# Substitutions in a minibinder against an AsnC family regulator

The target is an AsnC family transcriptional regulator from Paenibacillus.

Target sequence: MLDSIDNHILQRLAQNSRISYTDLAKEVGLSGVAVKERIDKLVNQGIIEQFSIVVNAEKLGKKISAYLELEVEPAHLNTIVEELKANEQVAVLYEMTGACLLHVHILVEDMDQMEQFMHESIYALTGILRVENQILLKRHKNQDGLNI

Starting minibinder: SPQIDAANSLFASNIREFAANGFDMSAFQASQTVEPKRNDAGRPIVEITHRFTYRGEESEKTVDILTDATDFSEPIRQLREAFDRFLAAAKAQ

Predicted structure:
């Protein structure tokens, strides 16, 4: 069960994960050791899944974004999900309830790489019943501290 | 599948061509749908749809290709022709 201190810690880390334990401790009225223990507990409980960075994908040369909707055979769903989870070009993967639908967001450098991704990573899969891909060639987007 | 690969290559090529014409790409939408199924005779086909929109211009073209076809130049030509008409309409704006 999260208390108000835990919620404050989460909020501050979401705004600036480089905040020192000392500064965070001052904000909540604890020692730095006690803050570290709370953060370790949040990680161990899986409430904090990971510490990472949010990057500007376009400045790294990833100029093409695409949204994919995959309808898949139930017998192949788990295999397809595991393959897509392992693919570094896949930024987001959601499984939709009731229909064995996968929503996939990919980031690639250009249309040549997009063509290659569809060929090698999507159309080569067994158990695909329907594929739709929508190309978003350039996106200006706010990265609200979400993983990418 | 050579049929899907050809349609996928055309889709990418059409988008590259549209982008090369200096259009406002934030107003451009492109989608490709690929659906394996059987035709009325029970033969395996793949149904492929290319869809494009730009500032009120719309194009949607669906073709069916037998999965064992070695000559599928006509359905690929139909997809290309639909895009060419769309591109011409977009340029006329």
């Amino acid at each position: 069960m999260l208390d108000s201190i835990d919620n404050h810690i989460l909020q501050r880390l979401a705004q600036n994960s480089r905040i020192s334990y000392t500064d965070l401790a001052k904000e909540v009225g604890l020692s730095g050791v006690a803050v570290k223990e709370r953060i370790d507990k949040l990680v161990n409980q899986g409430i904090i899944e990971q510490f990472s960075i949010v990057v500007n994908a376009e400045k790294l040369g990833k100029k093409i974004s695409a949204y994919l909707e995959l309808e898949v055979e139930p017998a192949h769903l788990n295999t397809i999900v595991e393959e897509l989870k392992a693919n570094e070009q896949v930024a987001v993967l959601y499984e939709m309830t009731g229909a064995c639908l996968l929503h996939v967001h990919i980031l690639v450098e250009d249309m040549d790489q997009m063509e290659q991704f569809m060929h090698e990573s999507i159309y080569a899969l067994t158990g695909i019943l329907r594929v739709e891909n929508q190309i978003l060639l350039k996106r200006h987007k706010n990265q609200d501290g979400l993983n990418i | 599948s050579p049929q899907i690969d050809a349609a996928n290559s055309l889709f990418a090529s059409n988008i590259r061509e549209f982008a090369a014409n200096g259009f406002d790409m934030s107003a451009f939408q492109a989608s490709q749908t690929v659906e394996p199924k059987r035709n009325d005779a029970g033969r395996p086909i793949v149904e492929i749809t290319h869809r494009f929109t730009y500032r009120g211009e719309e194009s949607e073209k669906t073709v069916d290709i037998l999965t064992d076809a070695t000559d599928f130049s006509e359905p690929i030509r139909q997809l290309r022709e639909a895009f060419d008409r769309f591109l011409a309409a977009a340029k006329a704006q």

All structures and binding outcomes here are computed predictions, not measurements.

## Trial 1: Ser26→Asp

Ser26, in a binder loop, has no consistent contact with the target. Replacing it with aspartate is computed to be favorable, and the variant becomes the incumbent, the design to beat. Asp26 rests against the target's Lys138. A negative side chain beside a lysine plausibly helps, although no salt bridge is seen.

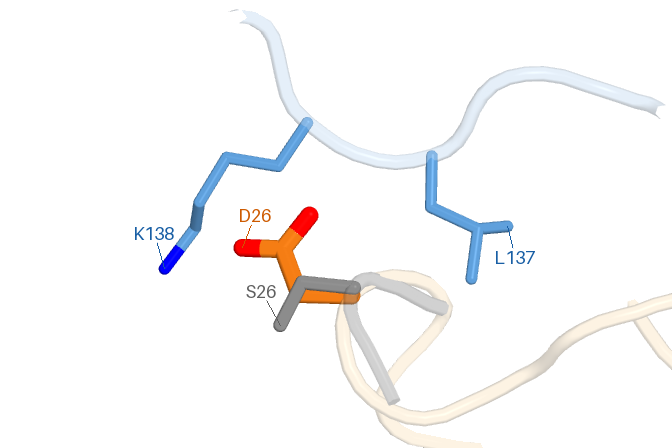
Ser26→Asp with the target's Leu137 and Lys138, showing the old side chain in gray, the new one in orange and target residues in blue. Here and below, any dashes link polar atoms that lie close in one sampled model; the text follows the consensus of the predictions, so the two can differ.

## Trial 2: Asp26→Ser and Gln29→Glu

The binder's Asp26 touches the target's Lys138, while Gln29, in the binder's first strand, lies against Leu137 in a target loop. With both replaced, the design is expected to be a weaker binder. Neither new residue keeps a steady contact. Undoing the earlier gain could explain the result alone, so the effect of Glu29 is uncertain.

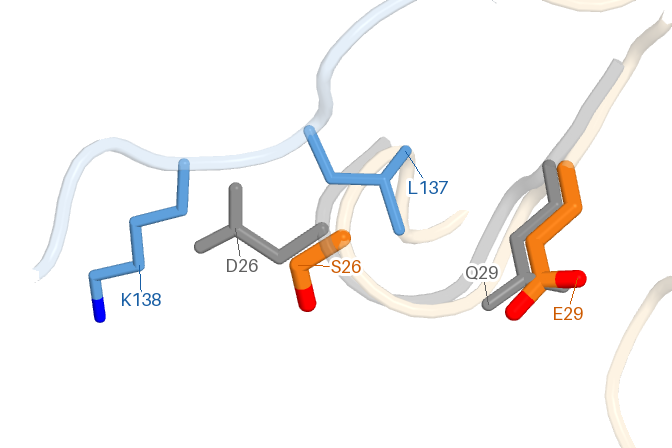
Asp26→Ser and Gln29→Glu with the target's Leu137 and Lys138.

## Trial 3: Arg16→Lys and Ala30→Lys

Arg16, in the binder's first helix, leans on the target's Met111 and forms salt bridges with Asp112 and Glu115. The binder's Ala30 makes a backbone hydrogen bond to Ile135 in a target strand. Changing both to lysine is computed to be strongly unfavorable, and no reliable bound arrangement emerges. Lysine keeps arginine's charge but may bridge the acids less well, or a long side chain at position 30 may disturb the strand pairing.

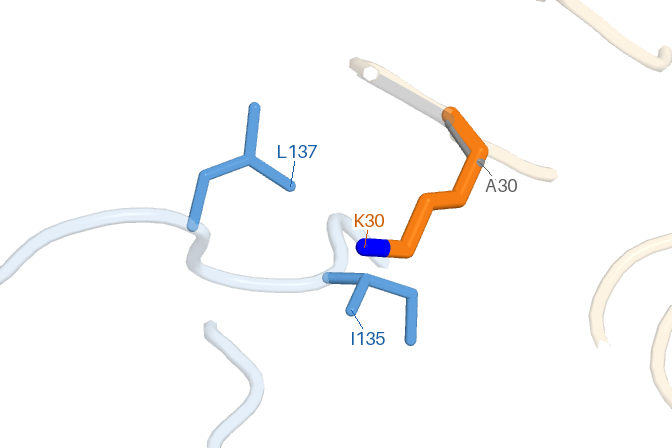
Ala30→Lys, laid onto the earlier design's pose, with the target's Ile135 and Leu137.

## Trial 4: Phe28→Tyr and Gln29→Arg

These neighbors in the binder's strand both meet the target's Leu137, Phe28 only lightly and Gln29 more fully. A weaker binder is expected from the pair of substitutions. Tyr28 still grazes Leu137 and Arg29 still lies against it, so the contacts do not explain the decline.

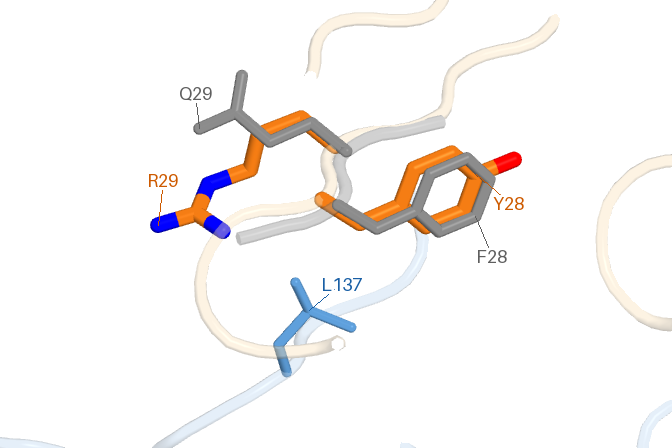
Phe28→Tyr and Gln29→Arg with the target's Leu137.

## Trial 5: Asn8→Arg

From the binder's helix, Asn8 hydrogen bonds to the backbone of the target's Glu115 and sits against Tyr123. Arginine here is computed to be highly unfavorable. The model cannot place the variant on the target with confidence. A compact amide probably suits this spot against the target's helical surface, where a much longer, charged side chain may not fit.

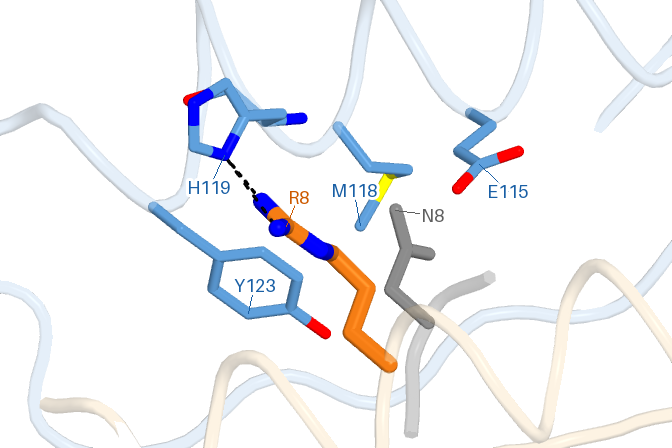
Asn8→Arg with the target's Glu115, Met118, His119 and Tyr123.

## Trial 6: Ser9→Ala and Asp26→Ser

Ser9, in the binder's helix, hydrogen bonds to the target's Glu115, and the binder's Asp26 touches Lys138. The double substitution is expected to give a weaker binder. Ala9, lacking a hydroxyl, only brushes Glu115, and Ser26 merely skims Leu137. The lost hydrogen bond may matter, but its cost cannot be separated from that of giving up Asp26.

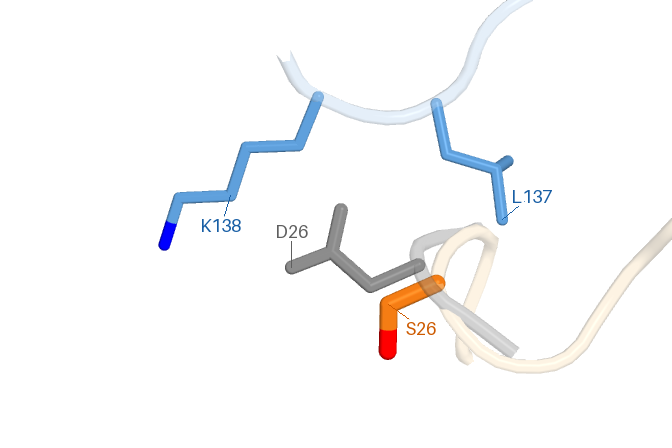
Asp26→Ser with the target's Leu137 and Lys138.

## Trial 7: Phe11→Tyr

Phe11, in the binder's helix, lightly touches the target's Asn133 and Ile135. Tyrosine is computed to be about neutral, so the incumbent stays. The added hydroxyl hydrogen bonds to the backbone of Asn133, while the binder's Asp26 loses contact with Lys138. These changes may offset each other, or the new bond may be worth little more than the bonds to water it replaces.

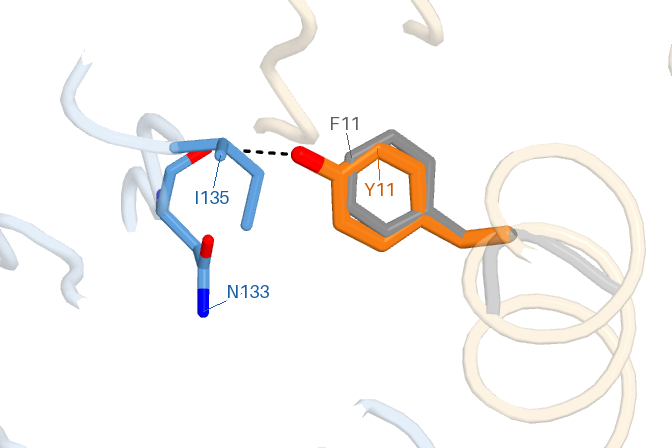
Phe11→Tyr with the target's Asn133 and Ile135.

## Trial 8: Val34→Ile

Val34, in the binder's strand, packs against the target's Tyr123 and shares a backbone hydrogen bond with Val131. Adding a carbon to make isoleucine is computed to be unfavorable. Ile34 keeps both interactions, so the contacts offer no clear reason. The space beside Tyr123 may simply suit the smaller valine.

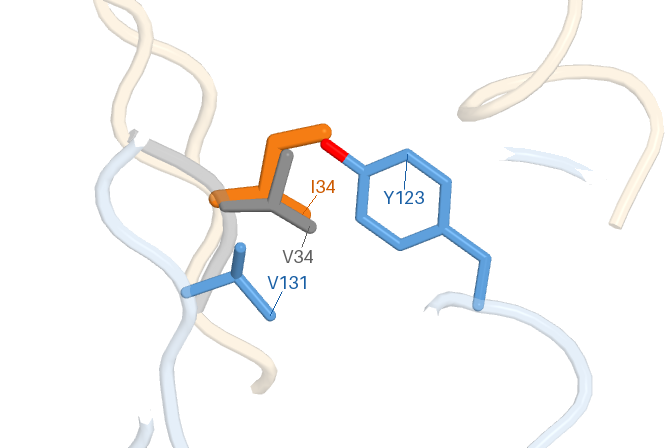
Val34→Ile with the target's Tyr123 and Val131.

## Trial 9: Ala12→Gly

The methyl group of Ala12, in the binder's helix, rests on the target's Glu115. The glycine variant is expected to be a much weaker binder. Gly12 loses that contact and only grazes Met111, and the binder's Asp26 parts from Lys138. Glycine probably leaves a gap at the interface and also makes the helix less stable.

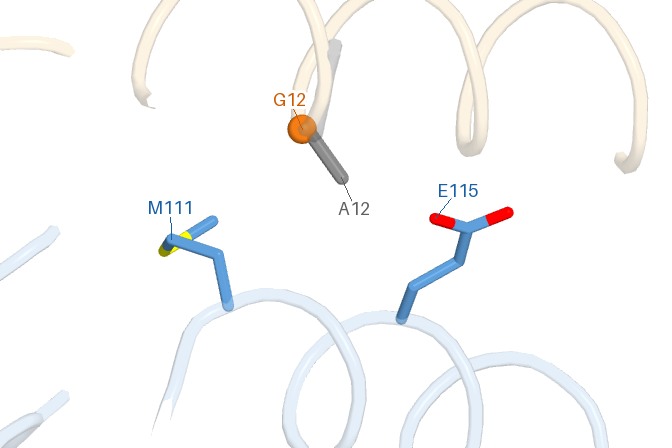
Ala12→Gly with the target's Met111 and Glu115.

## Trial 10: Thr33→Val

Thr33, in the binder's strand, lies against the target's Arg130. Swapping its hydroxyl for a methyl group is computed to be favorable, and this variant, which retains Asp26, is the new incumbent. Val33 touches both Arg130 and Glu132. Those residues have charged tips but nonpolar stems, which likely make a good seat for valine, a residue well suited to strands.

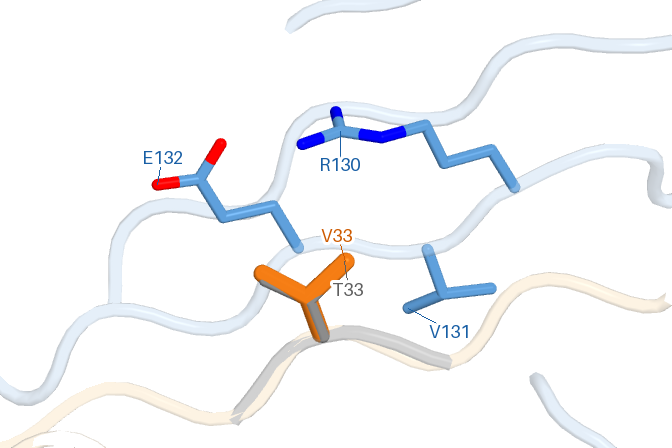
Thr33→Val with the target's Arg130, Val131 and Glu132.

## Trial 11: Phe28→Leu

In the current incumbent, the binder's Phe28 packs against the target's Leu137. With leucine in its place, the design is expected to bind about as well, and the substitution is not kept. Leu28 makes only glancing contact with Leu137, while the binder's Ala30 gains packing against Ile135. An aromatic ring appears unnecessary here.

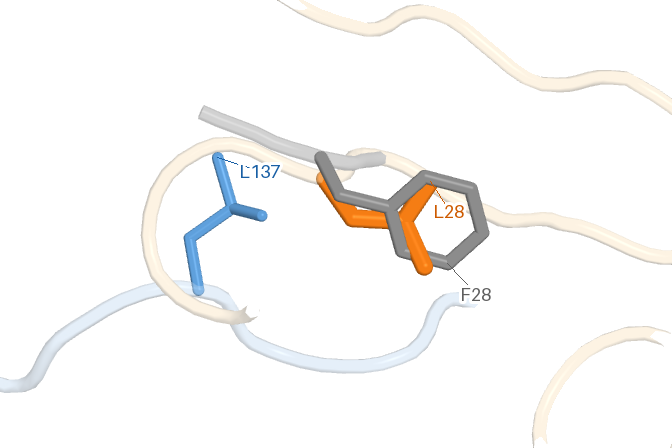
Phe28→Leu with the target's Leu137.

## Trial 12: Met25→Arg and Phe28→Asn

The binder's loop residue Met25 and strand residue Phe28 both cover the target's Leu137. Making both polar is computed to be very unfavorable. Arg25 just reaches Lys138, which carries the same charge, and Asn28 hardly meets Leu137. Stripping the nonpolar cover from that leucine is a likely cause, though neither substitution is tested alone.

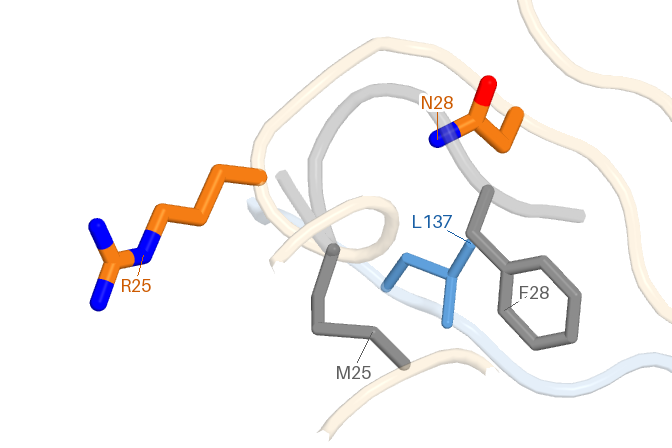
Met25→Arg and Phe28→Asn with the target's Leu137.

## Trial 13: Gln32→Ile and Pro36→Leu

In the binder's strand, Gln32 hydrogen bonds to the target's Tyr123 and pairs with the backbone of Asn133. Further along, Pro36 only brushes the target's Ile128 and Leu129. Together the substitutions are expected to make a stronger binder, and both join Asp26 and Val33 in the incumbent.

Ile32 gives up the bond to Tyr123 but keeps the backbone pairing and now packs against Asn133. Leu36 forms a backbone hydrogen bond with Leu129. Proline lacks a backbone NH, so replacing it plausibly lets the strands pair further, while isoleucine favors strand geometry. Either or both could be responsible.

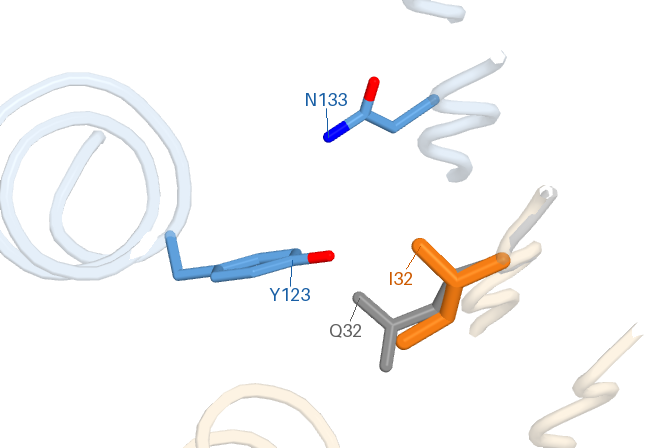
Gln32→Ile with the target's Tyr123 and Asn133.

## Trial 14: Val34→Gln

The binder's Val34 still sits against the target's Tyr123 and pairs with the backbone of Val131. Glutamine is computed to be unfavorable. Gln34 keeps both interactions and adds a hydrogen bond to Tyr123, but the binder's Asn8 loses its bond to the Glu115 backbone. Isoleucine and glutamine are both larger than valine, which suggests that extra bulk crowds this spot, where Asn8 also meets Tyr123.

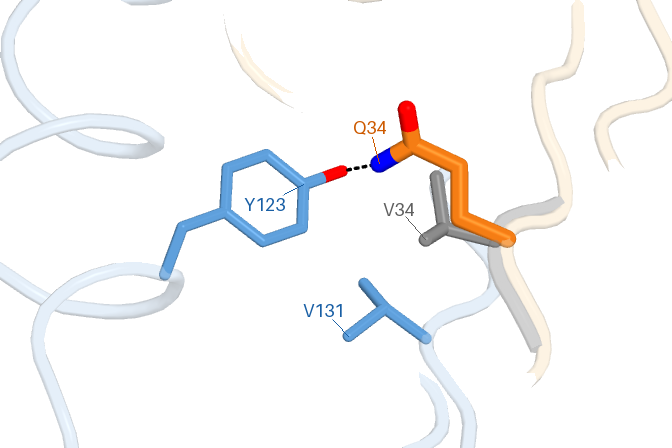
Val34→Gln with the target's Tyr123 and Val131.

## Trial 15: Arg16→Ile and Ala30→Leu

The binder's Arg16 contacts the target's Met111 and bridges to Asp112 and Glu115, while Ala30 pairs with the backbone of Ile135. A far weaker binder is expected when both become larger-branched or bulky nonpolar residues.

Ile16 keeps the Met111 contact but cannot form salt bridges, and Leu30 packs against Ile135 without the backbone bond. The binder's helix seems to shift: Asp5 gains packing on the target's His119, but Asn8 and Ala12 lose their contacts with Glu115, and Phe11 leaves Ile135. As in trial 3, losing arginine and enlarging position 30 come together, so either may be the cause.

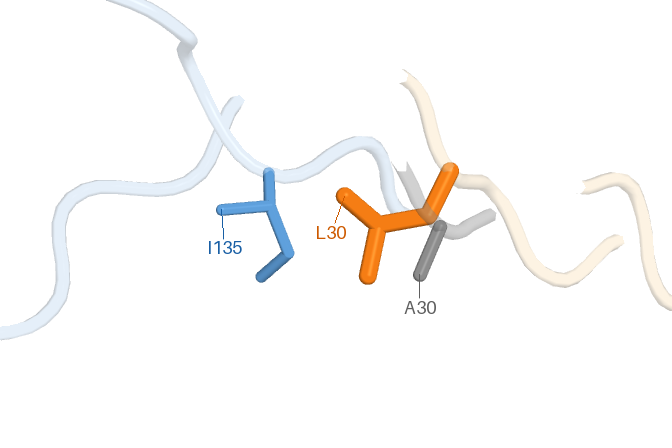
Ala30→Leu with the target's Ile135.

## Trial 16: Phe11→Leu

The binder's Phe11 now packs against the target's Ile135. Leucine is computed to be unfavorable. Leu11 scarcely reaches Ile135, and the binder's Ile32 loses its packing against Asn133. Since tyrosine is tolerated here, the position probably needs the reach of an aromatic ring.

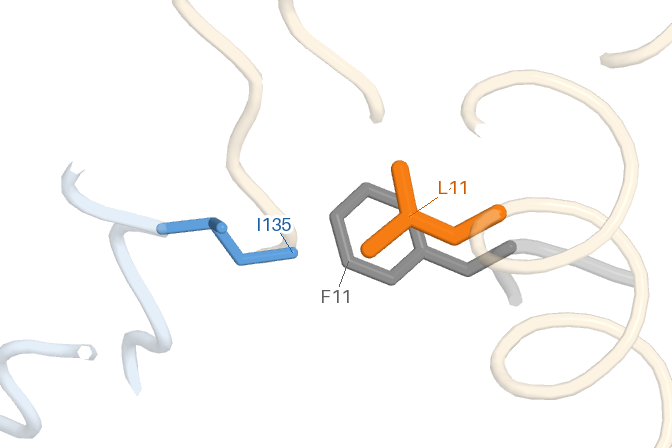
Phe11→Leu with the target's Ile135.

## The best design

The incumbent from trial 13 is the best overall, carrying Ser26→Asp, Gln32→Ile, Thr33→Val and Pro36→Leu. Its interface is predicted with confidence, and it is expected to be a much stronger binder than the starting design.

Final sequence: SPQIDAANSLFASNIREFAANGFDMDAFQASIVVELKRNDAGRPIVEITHRFTYRGEESEKTVDILTDATDFSEPIRQLREAFDRFLAAAKAQ

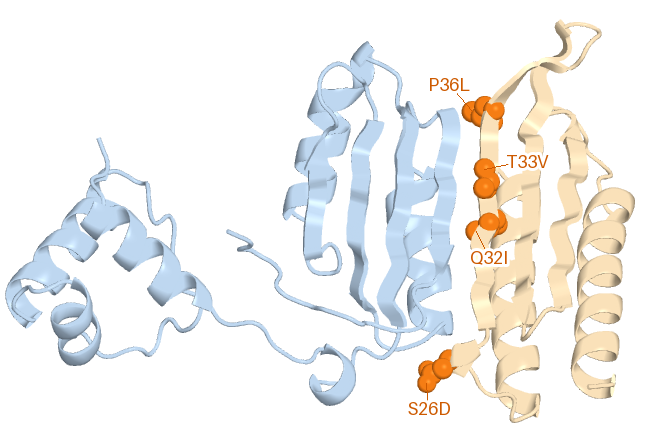
The whole final complex, with the target in pale blue, the binder in pale orange and side chains that differ from the start as orange spheres.

## What this target wants from a binder

The predictions favor a binder strand that pairs with the target's strand, joining binder positions 30, 32, 34 and 36 to the backbones of Ile135, Asn133, Val131 and Leu129. Nonpolar, strand-friendly side chains suit this stretch: valine at 33 over the target's Arg130 and Glu132, valine rather than something larger at 34, and, as a pair, isoleucine at 32 with leucine in place of proline at 36.

On the binder's helix, the predictions favor compact Asn8 and Ala12 against the target's Glu115, and an aromatic ring at 11 near Ile135. Arg16, which bridges the target's Asp112 and Glu115, also looks worth keeping, as do Ser9 and the small Ala30, although each is changed only alongside another substitution.

Near the target's Leu137, some nonpolar character at binder positions 25 and 28 appears preferable. Aspartate is favored at 26, though its contact with Lys138 comes and goes and is not a steady feature of the final model.

The predictions argue against arginine at binder position 8, glycine at 12, leucine at 11, and making 25 and 28 polar together. They also caution against chasing side-chain hydrogen bonds, since those added by Tyr11 and Gln34 bring no computed gain.